# Mutations in a minibinder against a clostridial heptose bisphosphate phosphatase

The binder covered a patch of helices, strands and loops on D,D-heptose 1,7-bisphosphate phosphatase from Clostridia, where hydrophobic side chains lay among polar and charged ones. It was a 70-residue minibinder of two helices joined by a glycine-rich loop. All structures and binding effects described here were computed, and none was measured.

Target: MQKAVFLDRDGVINDNKMPVNKPEDFIFFPWTFEAIKMLNNAGYPVFVVTNQGGIEMGHLTHEDLKNIHDQMLADFHRQNIFICDIAYCPHFQSKCECRKPAPGMLFKLAKKHHIDLKASYMVGDREVDMDAGRRAGCKTIKIGKPCKNADYTAKNLLDAAKIIISAS

Starting binder: RAREELERLQRRFQRELRRVVEEYRRSRRGGSGGGSSRDEHPHTYQAENIFRIFREYRENLRKFRKRNFV

Predicted complex (target, then binder):
Amino acid sequence: MQKAVFLDRDGVINDNKMPVNKPEDFIFFPWTFEAIKMLNNAGYPVFVVTNQGGIEMGHLTHEDLKNIHDQMLADFHRQNIFICDIAYCPHFQSKCECRKPAPGMLFKLAKKHHIDLKASYMVGDREVDMDAGRRAGCKTIKIGKPCKNADYTAKNLLDAAKIIISAS
Amino acid sequence: RAREELERLQRRFQRELRRVVEEYRRSRRGGSGGGSSRDEHPHTYQAENIFRIFREYRENLRKFRKRNFV
């Protein structure tokens, strides 16, 4: 089984000041490419786990989200940066097992890809990310303010990548 | 030299990842999107190849660090 790094998308990979409903709305943070490249080069496969309740609310479609993620992956691949898989939850108020703080997306990716969750990290900027990671058995890194279920606190994704590499 | 060995390992790793990415890009362009079976996703096949490349790279890094620990 492999160890991995799971990333939230909005507020971790991309700026979240505005809703992201189309590819042109998606703006990378200045440090995103360097951070993920560091993780790849340290031998960590990277996954994305993202709540996308805007789909249930009618702000975008599954196809819109696919187009956003296709552009994101293309931009990464031009820089030799690799995301192994993406899990998303389209729900907002509907009952489901996938929307964070539930751990369902992490369990799905771990089963599909034979990931050792106990040896893996969950990185997010919200409390729900830490809760999901903790429930899945991951080590947790909170971007921004500390919170209860965070094992580490980082200023941004680049700082989080450095923490993960140092802990190895 | 240890630095040169590490650089060679990283270049090989990146070369293998680039190859997998190009295979992935070709499969996506050949598929017109939508309508495909859920379990026929090219991502699944590419993920398995990516994992093998990462596994081999991590093992090579482990061996490198063991040889160059001192």

On the binder's first helix, F13, Q14, L17, R18 and V21 met the target's N40, N41, H77, N80 and F82. On its second helix, H43, T44 and I50 touched the target's D85, K112 and C84, respectively, while F51, F54, Y57 and R58 covered the region around the target's G43 and P45. Each mutant was compared with the parent sequence, meaning the best design up to that point. Mutations always refer to binder positions.

## Y57E/R58L

When Y57E/R58L was put into the binder, predicted affinity for the target fell. In the parent sequence, Y57 and R58 on the second helix donated hydrogen bonds to the target backbone at N41 and G43, respectively. Neither glutamate nor leucine normally offers a side-chain donor, which may explain why the mutant could not be placed reliably on the target.

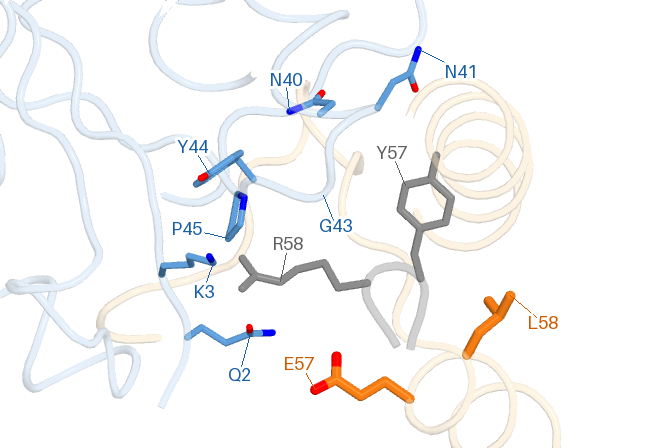
Y57E/R58L laid onto the parent's pose near target N41 and G43, with old side chains in gray, new ones in orange and target residues in blue. Dashes in these pictures mark polar contacts in a single prediction; some don't hold up in repeat predictions, and the text doesn't count them.

## V21P/F51Y

Checked computationally, V21P/F51Y looked like a downgrade, and no dependable binding mode emerged. V21 had rested against the target's H77 and F82, and F51 against its P45, F47, H113 and I115. Proline tends to disrupt helices, and tyrosine would bring a hydroxyl into a largely nonpolar site, so either could have been responsible.

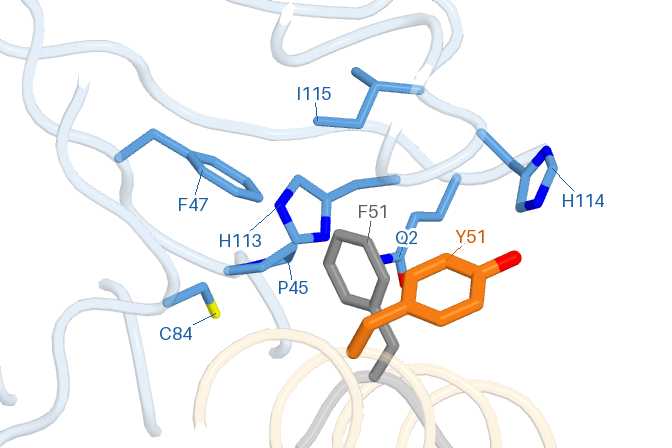
F51Y beside target P45, F47, H113 and I115.

## F54H/R58H

With F54H/R58H, predicted binding came out weaker than for the parent sequence. F54 had lain across the target's N40, G43, Y44 and P45, with R58 bonded to the G43 backbone. The mutant's placement was uncertain. Histidine is more polar than phenylalanine and shorter than arginine, and may have served neither role well.

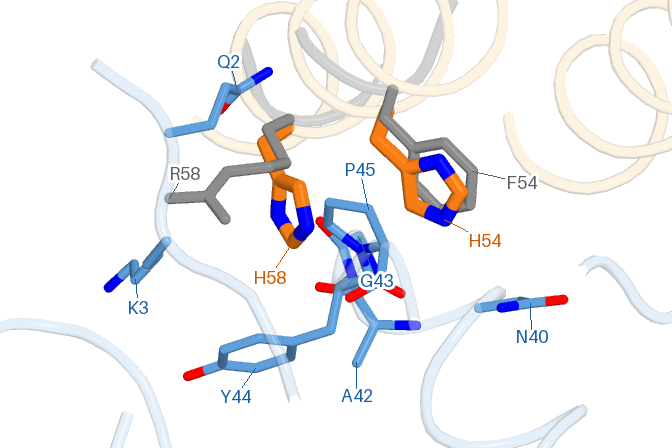
F54H/R58H laid onto the parent's pose near target N40, G43, Y44 and P45.

## Q46M

The modelled interaction of the Q46M mutant gained strength over the parent sequence. Neither residue at this second-helix position touched the target consistently. Elsewhere, binder R55 gained a backbone hydrogen bond with target Q2, and R58 stopped leaning on target G43. These changes did not clearly explain the gain, although methionine may have suited the edge of the interface near target H77. Q46M was carried forward.

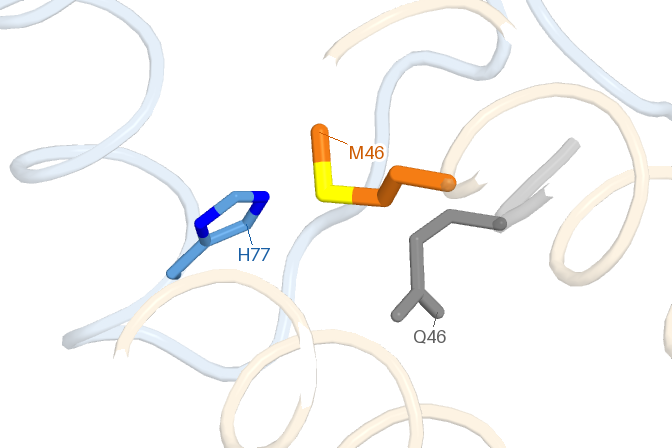
Q46M near target H77.

## L17I/R58H

Introducing L17I/R58H sharply lowered predicted affinity and left no credible model of the complex. L17 on the first helix had contacted target F82, while R58 now bonded to the target's A42 backbone, close to its like-charged K3. Isoleucine branches nearer the backbone than leucine and may have fitted F82 poorly, but its effect could not be separated from that of the histidine.

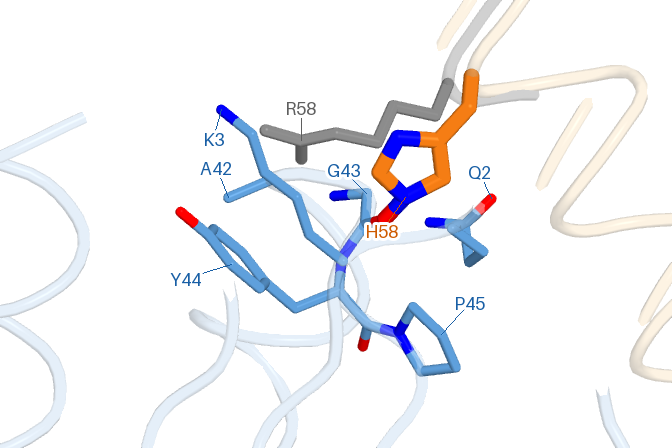
R58H near target Q2, K3, A42 and G43.

## F54K

In the calculations, F54K looked like a major downgrade. The phenyl ring had covered the target from N40 to P45, and with lysine the binder had no well-defined position. This single mutation suggested that the site needed a broad nonpolar face, which a flexible, charged side chain could not supply.

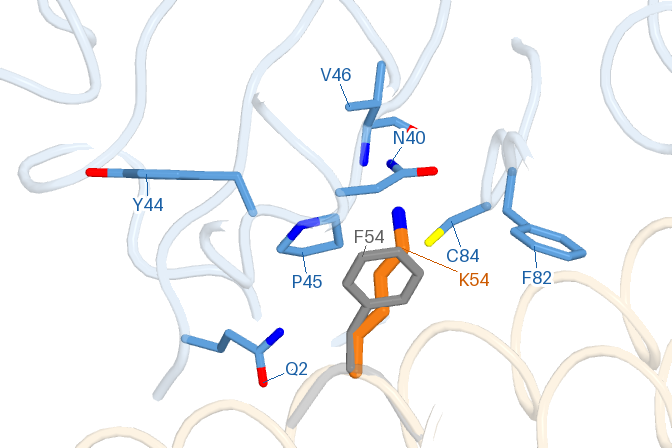
F54K laid onto the parent's pose near target N40, Y44, P45 and F82.

## E40Q/L61F

With E40Q/L61F, computed binding was weaker than for the parent sequence. Binder position 40, in the loop, stayed clear of the target in both forms. L61 on the second helix had grazed the target's N41, A42 and G43, whereas F61 made no lasting contact, and binder Y57 stopped resting on N41. The larger ring may have unsettled this end of the interface, though the lost charge could also have mattered.

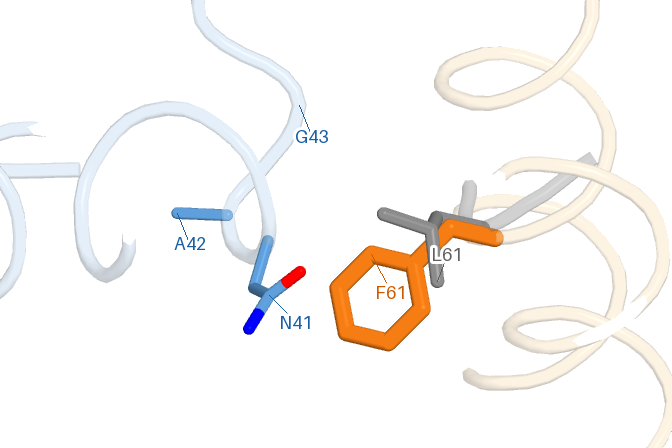
L61F near target N41, A42 and G43.

## I50V/F54W

The I50V/F54W mutant lost much of the parent's predicted binding strength and could not be docked with confidence. I50 had touched target C84, one helical turn from where F54 covered target G43, Y44 and P45. Valine shortened one contact residue while tryptophan enlarged the other, so the pair may have spoiled a close fit despite remaining hydrophobic.

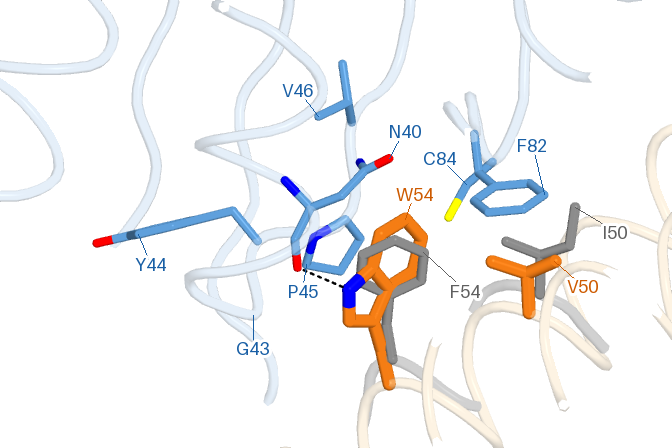
I50V/F54W near target G43, Y44, P45 and C84.

## V21A/T44D

When V21A/T44D was introduced, predicted affinity rose. At the start of the second helix, the hydrogen bond from T44 to target K112 became a salt bridge from D44, pairing opposite charges. A21 kept the contact with target H77 but lost that with F82, and binder Y24 and R28 newly engaged target D70, the former through a hydrogen bond. Alanine may have let the first helix settle closer, although neither mutation was tested alone. Both joined the parent sequence.

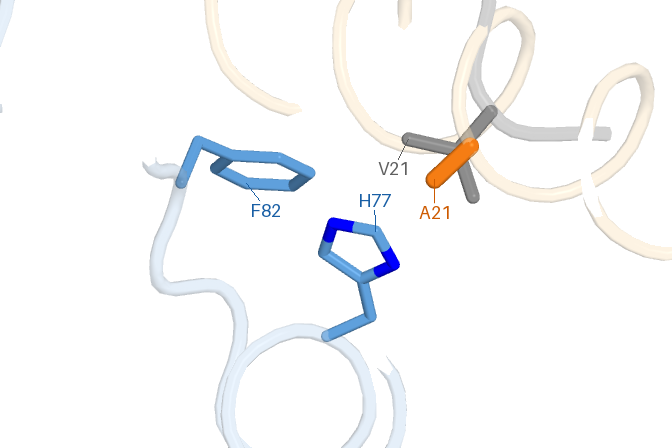
V21A beside target H77 and F82.

## A47N

Assessed by computation, A47N looked like a large downgrade. A47 on the second helix had sat against target D85, but asparagine found no stable partner and the binder shifted. Binder I50 and F54 gained contacts with target F82 and C84, respectively, while F51 lost target C84 and I115. In this parent, the larger polar side chain apparently could not be accommodated without disturbing F51.

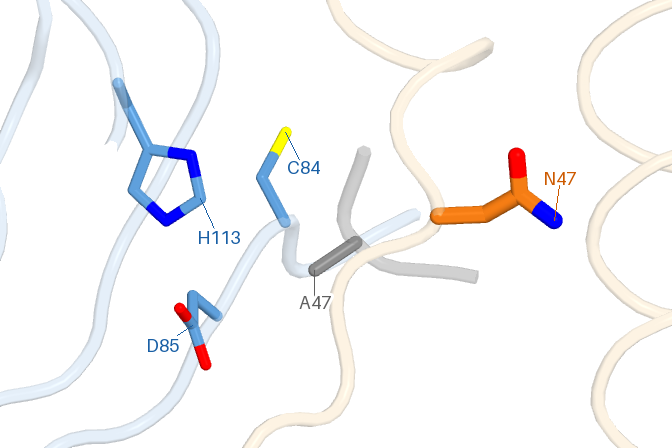
A47N near target C84, D85 and H113.

## M46I/A47Y

With M46I/A47Y, predicted binding came out far weaker. M46 had brushed the target's L73 and H77, which isoleucine did not reliably reach, while Y47 still touched target D85. Binder I50 gained target F82, but Y24 lost its bond to target D70 and F51 again lost I115. Crowding by the tyrosine was a plausible cause, though it was not isolated.

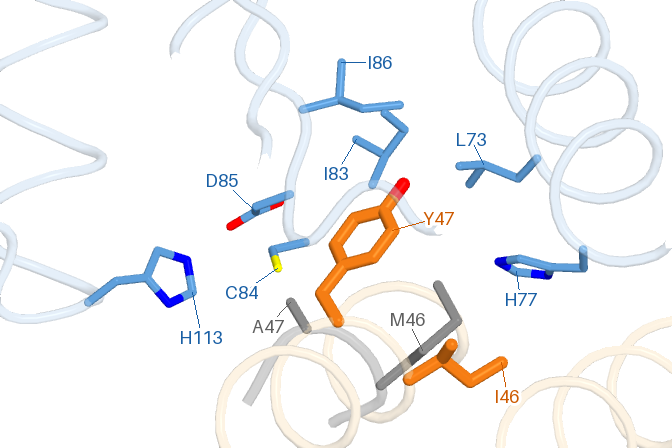
M46I/A47Y near target L73, H77, C84 and D85.

## L17R/F51H

The modelled interaction of the L17R/F51H mutant was much weaker than that of the parent sequence, with no trustworthy bound arrangement. L17 had met target F82, and F51 had filled the site lined by target P45, F47, C84, H113 and I115. Both replacements put polar groups on largely hydrophobic surfaces, probably at a cost in desolvation.

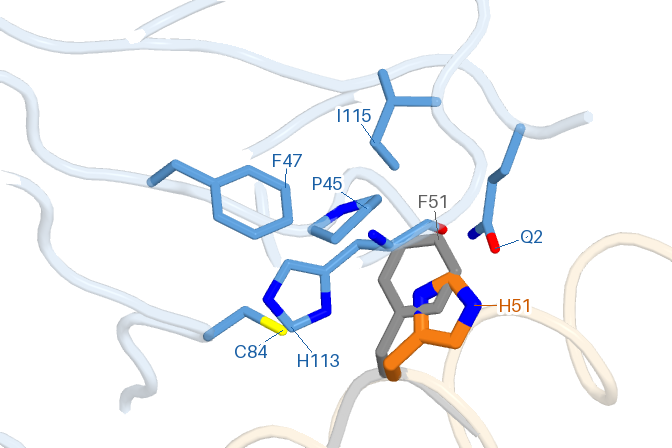
F51H among target P45, F47, C84, H113 and I115.

## L17M/D44E

Putting L17M/D44E into the binder lowered predicted affinity. M17 still touched target F82, and E44 still formed the salt bridge with target K112, so the contacts did not explain the decline. Both new side chains were longer and more flexible, and may have cost more to hold in place.

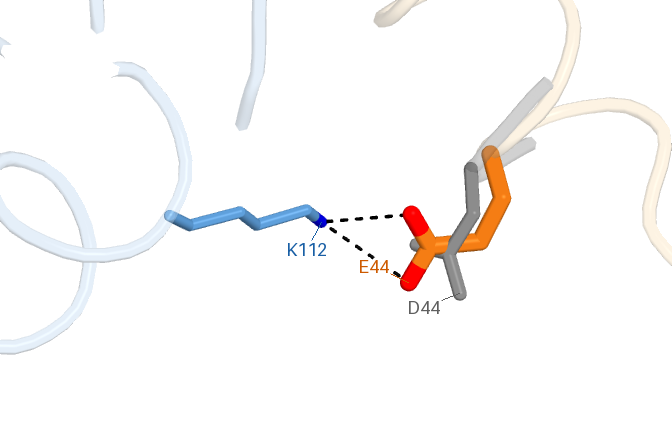
D44E beside target K112.

## G31A

In the models, G31A made no appreciable difference to binding. This position lay in the loop between the binder's helices, where neither glycine nor alanine engaged the target, so an added methyl group had little to act on. The parent sequence was kept.

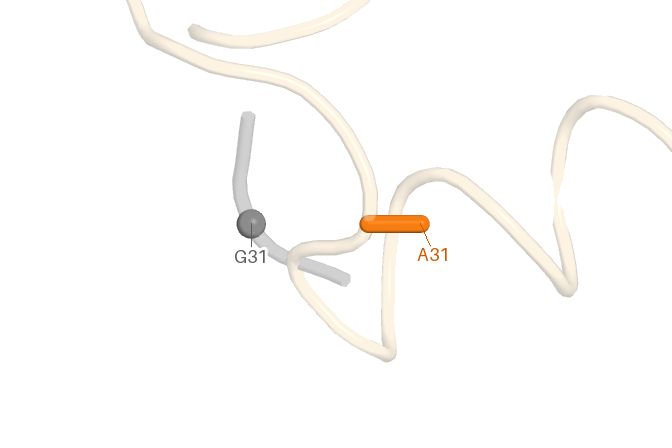
G31A with the old binder laid onto the new pose, and no target residue close enough to be drawn.

## Q14N/R55N

With Q14N/R55N, computed binding was weaker than for the parent sequence. Q14 on the first helix had lightly touched the target's N41, N80 and F82, whereas the shorter N14 skimmed its K37 and N80. On the second helix, N55 sat more firmly against target Q2 than R55 had, and binder R58 gained a hydrogen bond to Q2. These modest rearrangements offered no clear reason for the loss.

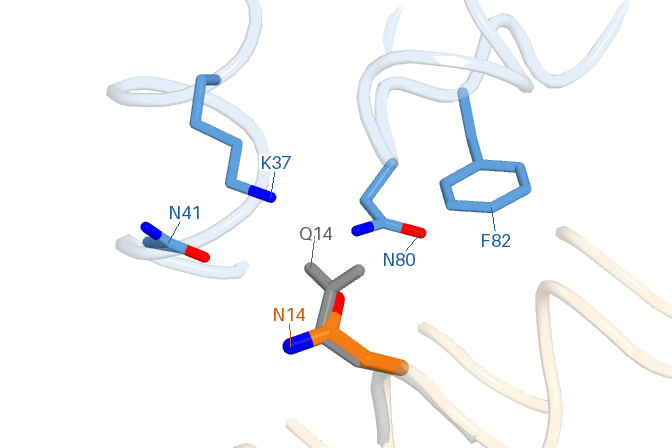
Q14N near target K37, N41, N80 and F82.

## F51M/R58N

The F51M/R58N mutant gained predicted strength over the parent sequence. M51 kept the target's Q2, P45, C84 and H113 but gave up F47 and I115. N58 retained the hydrogen bond to the target's G43 backbone, added one to Q2, and removed a positive charge from beside target K3. Binder M46 and A47 also settled against target H77 and C84, respectively. An adaptable nonpolar side chain and relief of charge repulsion may both have helped, and the two mutations were carried forward together.

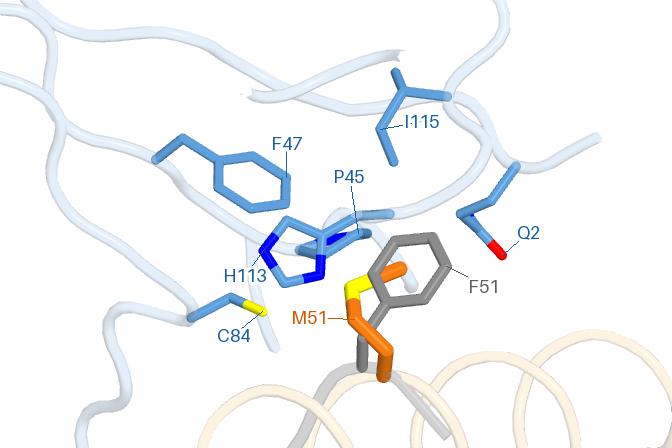
F51M near target Q2, P45, C84 and H113.

## Q10I/A47N

When Q10I/A47N was introduced, predicted affinity held. Position 10 on the first helix only grazed target N41 in either form. Unlike alanine, N47 hydrogen-bonded to target D85 and the C84 backbone. Binder H43 traded target D85 for a bond to D70 and F54 gained C84, but A21 lost a contact with F82 and M51 lost Q2. Gains and losses may have balanced, and the parent sequence was retained.

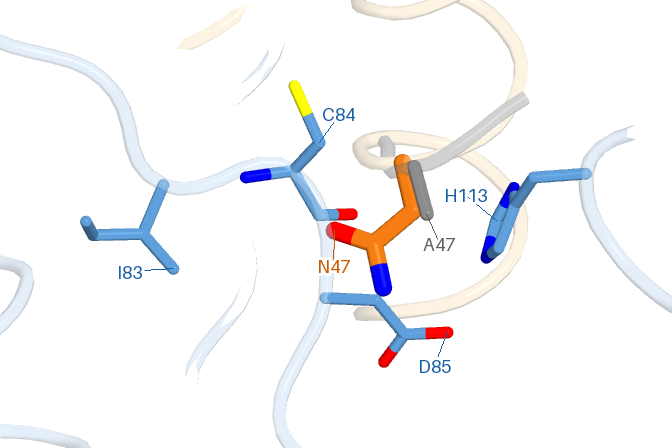
A47N near target I83, C84, D85 and H113.

## A21V/A47N

Checked computationally, A21V/A47N looked about even with the parent sequence and was not adopted. V21 touched target H77 and F82, as A21 did in this parent, and N47 again bonded to target D85 and the C84 backbone. Binder F54 gained target C84 and D44 moved away from the like-charged D85, while R28 and H43 lost contact with target D70 and D85, respectively. The two neutral results suggested that F51M/R58N had made asparagine tolerable at position 47, although both mutants carried a second change.

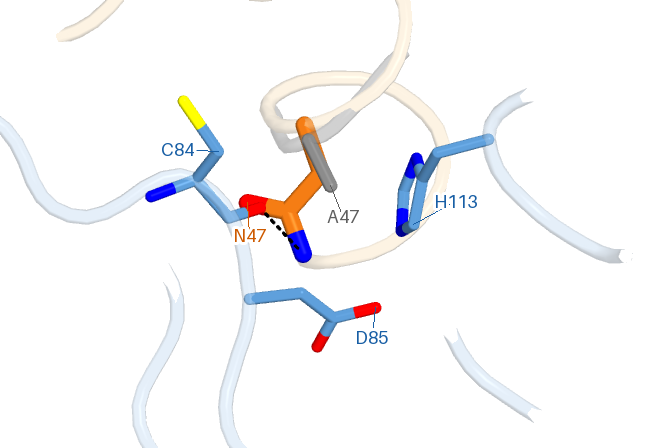
A47N beside target C84, D85 and H113.

## What the predictions favored on this target

The best design carried V21A/T44D/Q46M/F51M/R58N. Its interface was modelled with confidence, and it was predicted to bind far better than the starting design.

Final binder: RAREELERLQRRFQRELRRVAEEYRRSRRGGSGGGSSRDEHPHDYMAENIMRIFREYNENLRKFRKRNFV

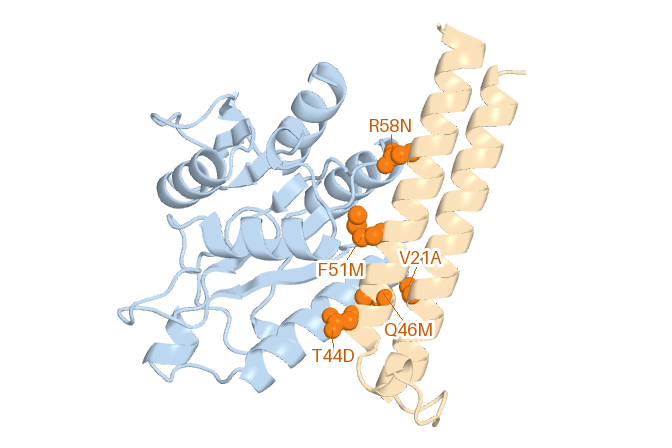
The final complex, with the target in pale blue, the binder in pale orange and side chains that differ from the start as orange spheres.

The predictions favored a nonpolar center with moderately sized side chains. Binder F54 lay over the target's G43, Y44 and P45, M51 beside its P45, C84 and H113, I50 on C84, and L17 on F82. Methionine at binder position 46, near target H77, was the only mutation to improve predicted binding alone. Alanine suited position 47, and either alanine or valine appeared workable at position 21.

Around this center, the models favored polar groups matched to their partners. Binder D44 paired with target K112, and Y24 and R28 with target D70. Binder Y57 and N58 donated hydrogen bonds to the target backbone at N41 and G43, with N58 also reaching Q2 without placing a positive charge near K3.

The clearest changes to avoid were lysine at binder position 54 and, with F51 and R58 present, asparagine at position 47. The predictions also disfavored mutants with other aromatic rings at positions 51 or 54, tyrosine at 47, proline at 21, or any tested replacement of L17 or Y57, although each of these was seen only alongside another mutation.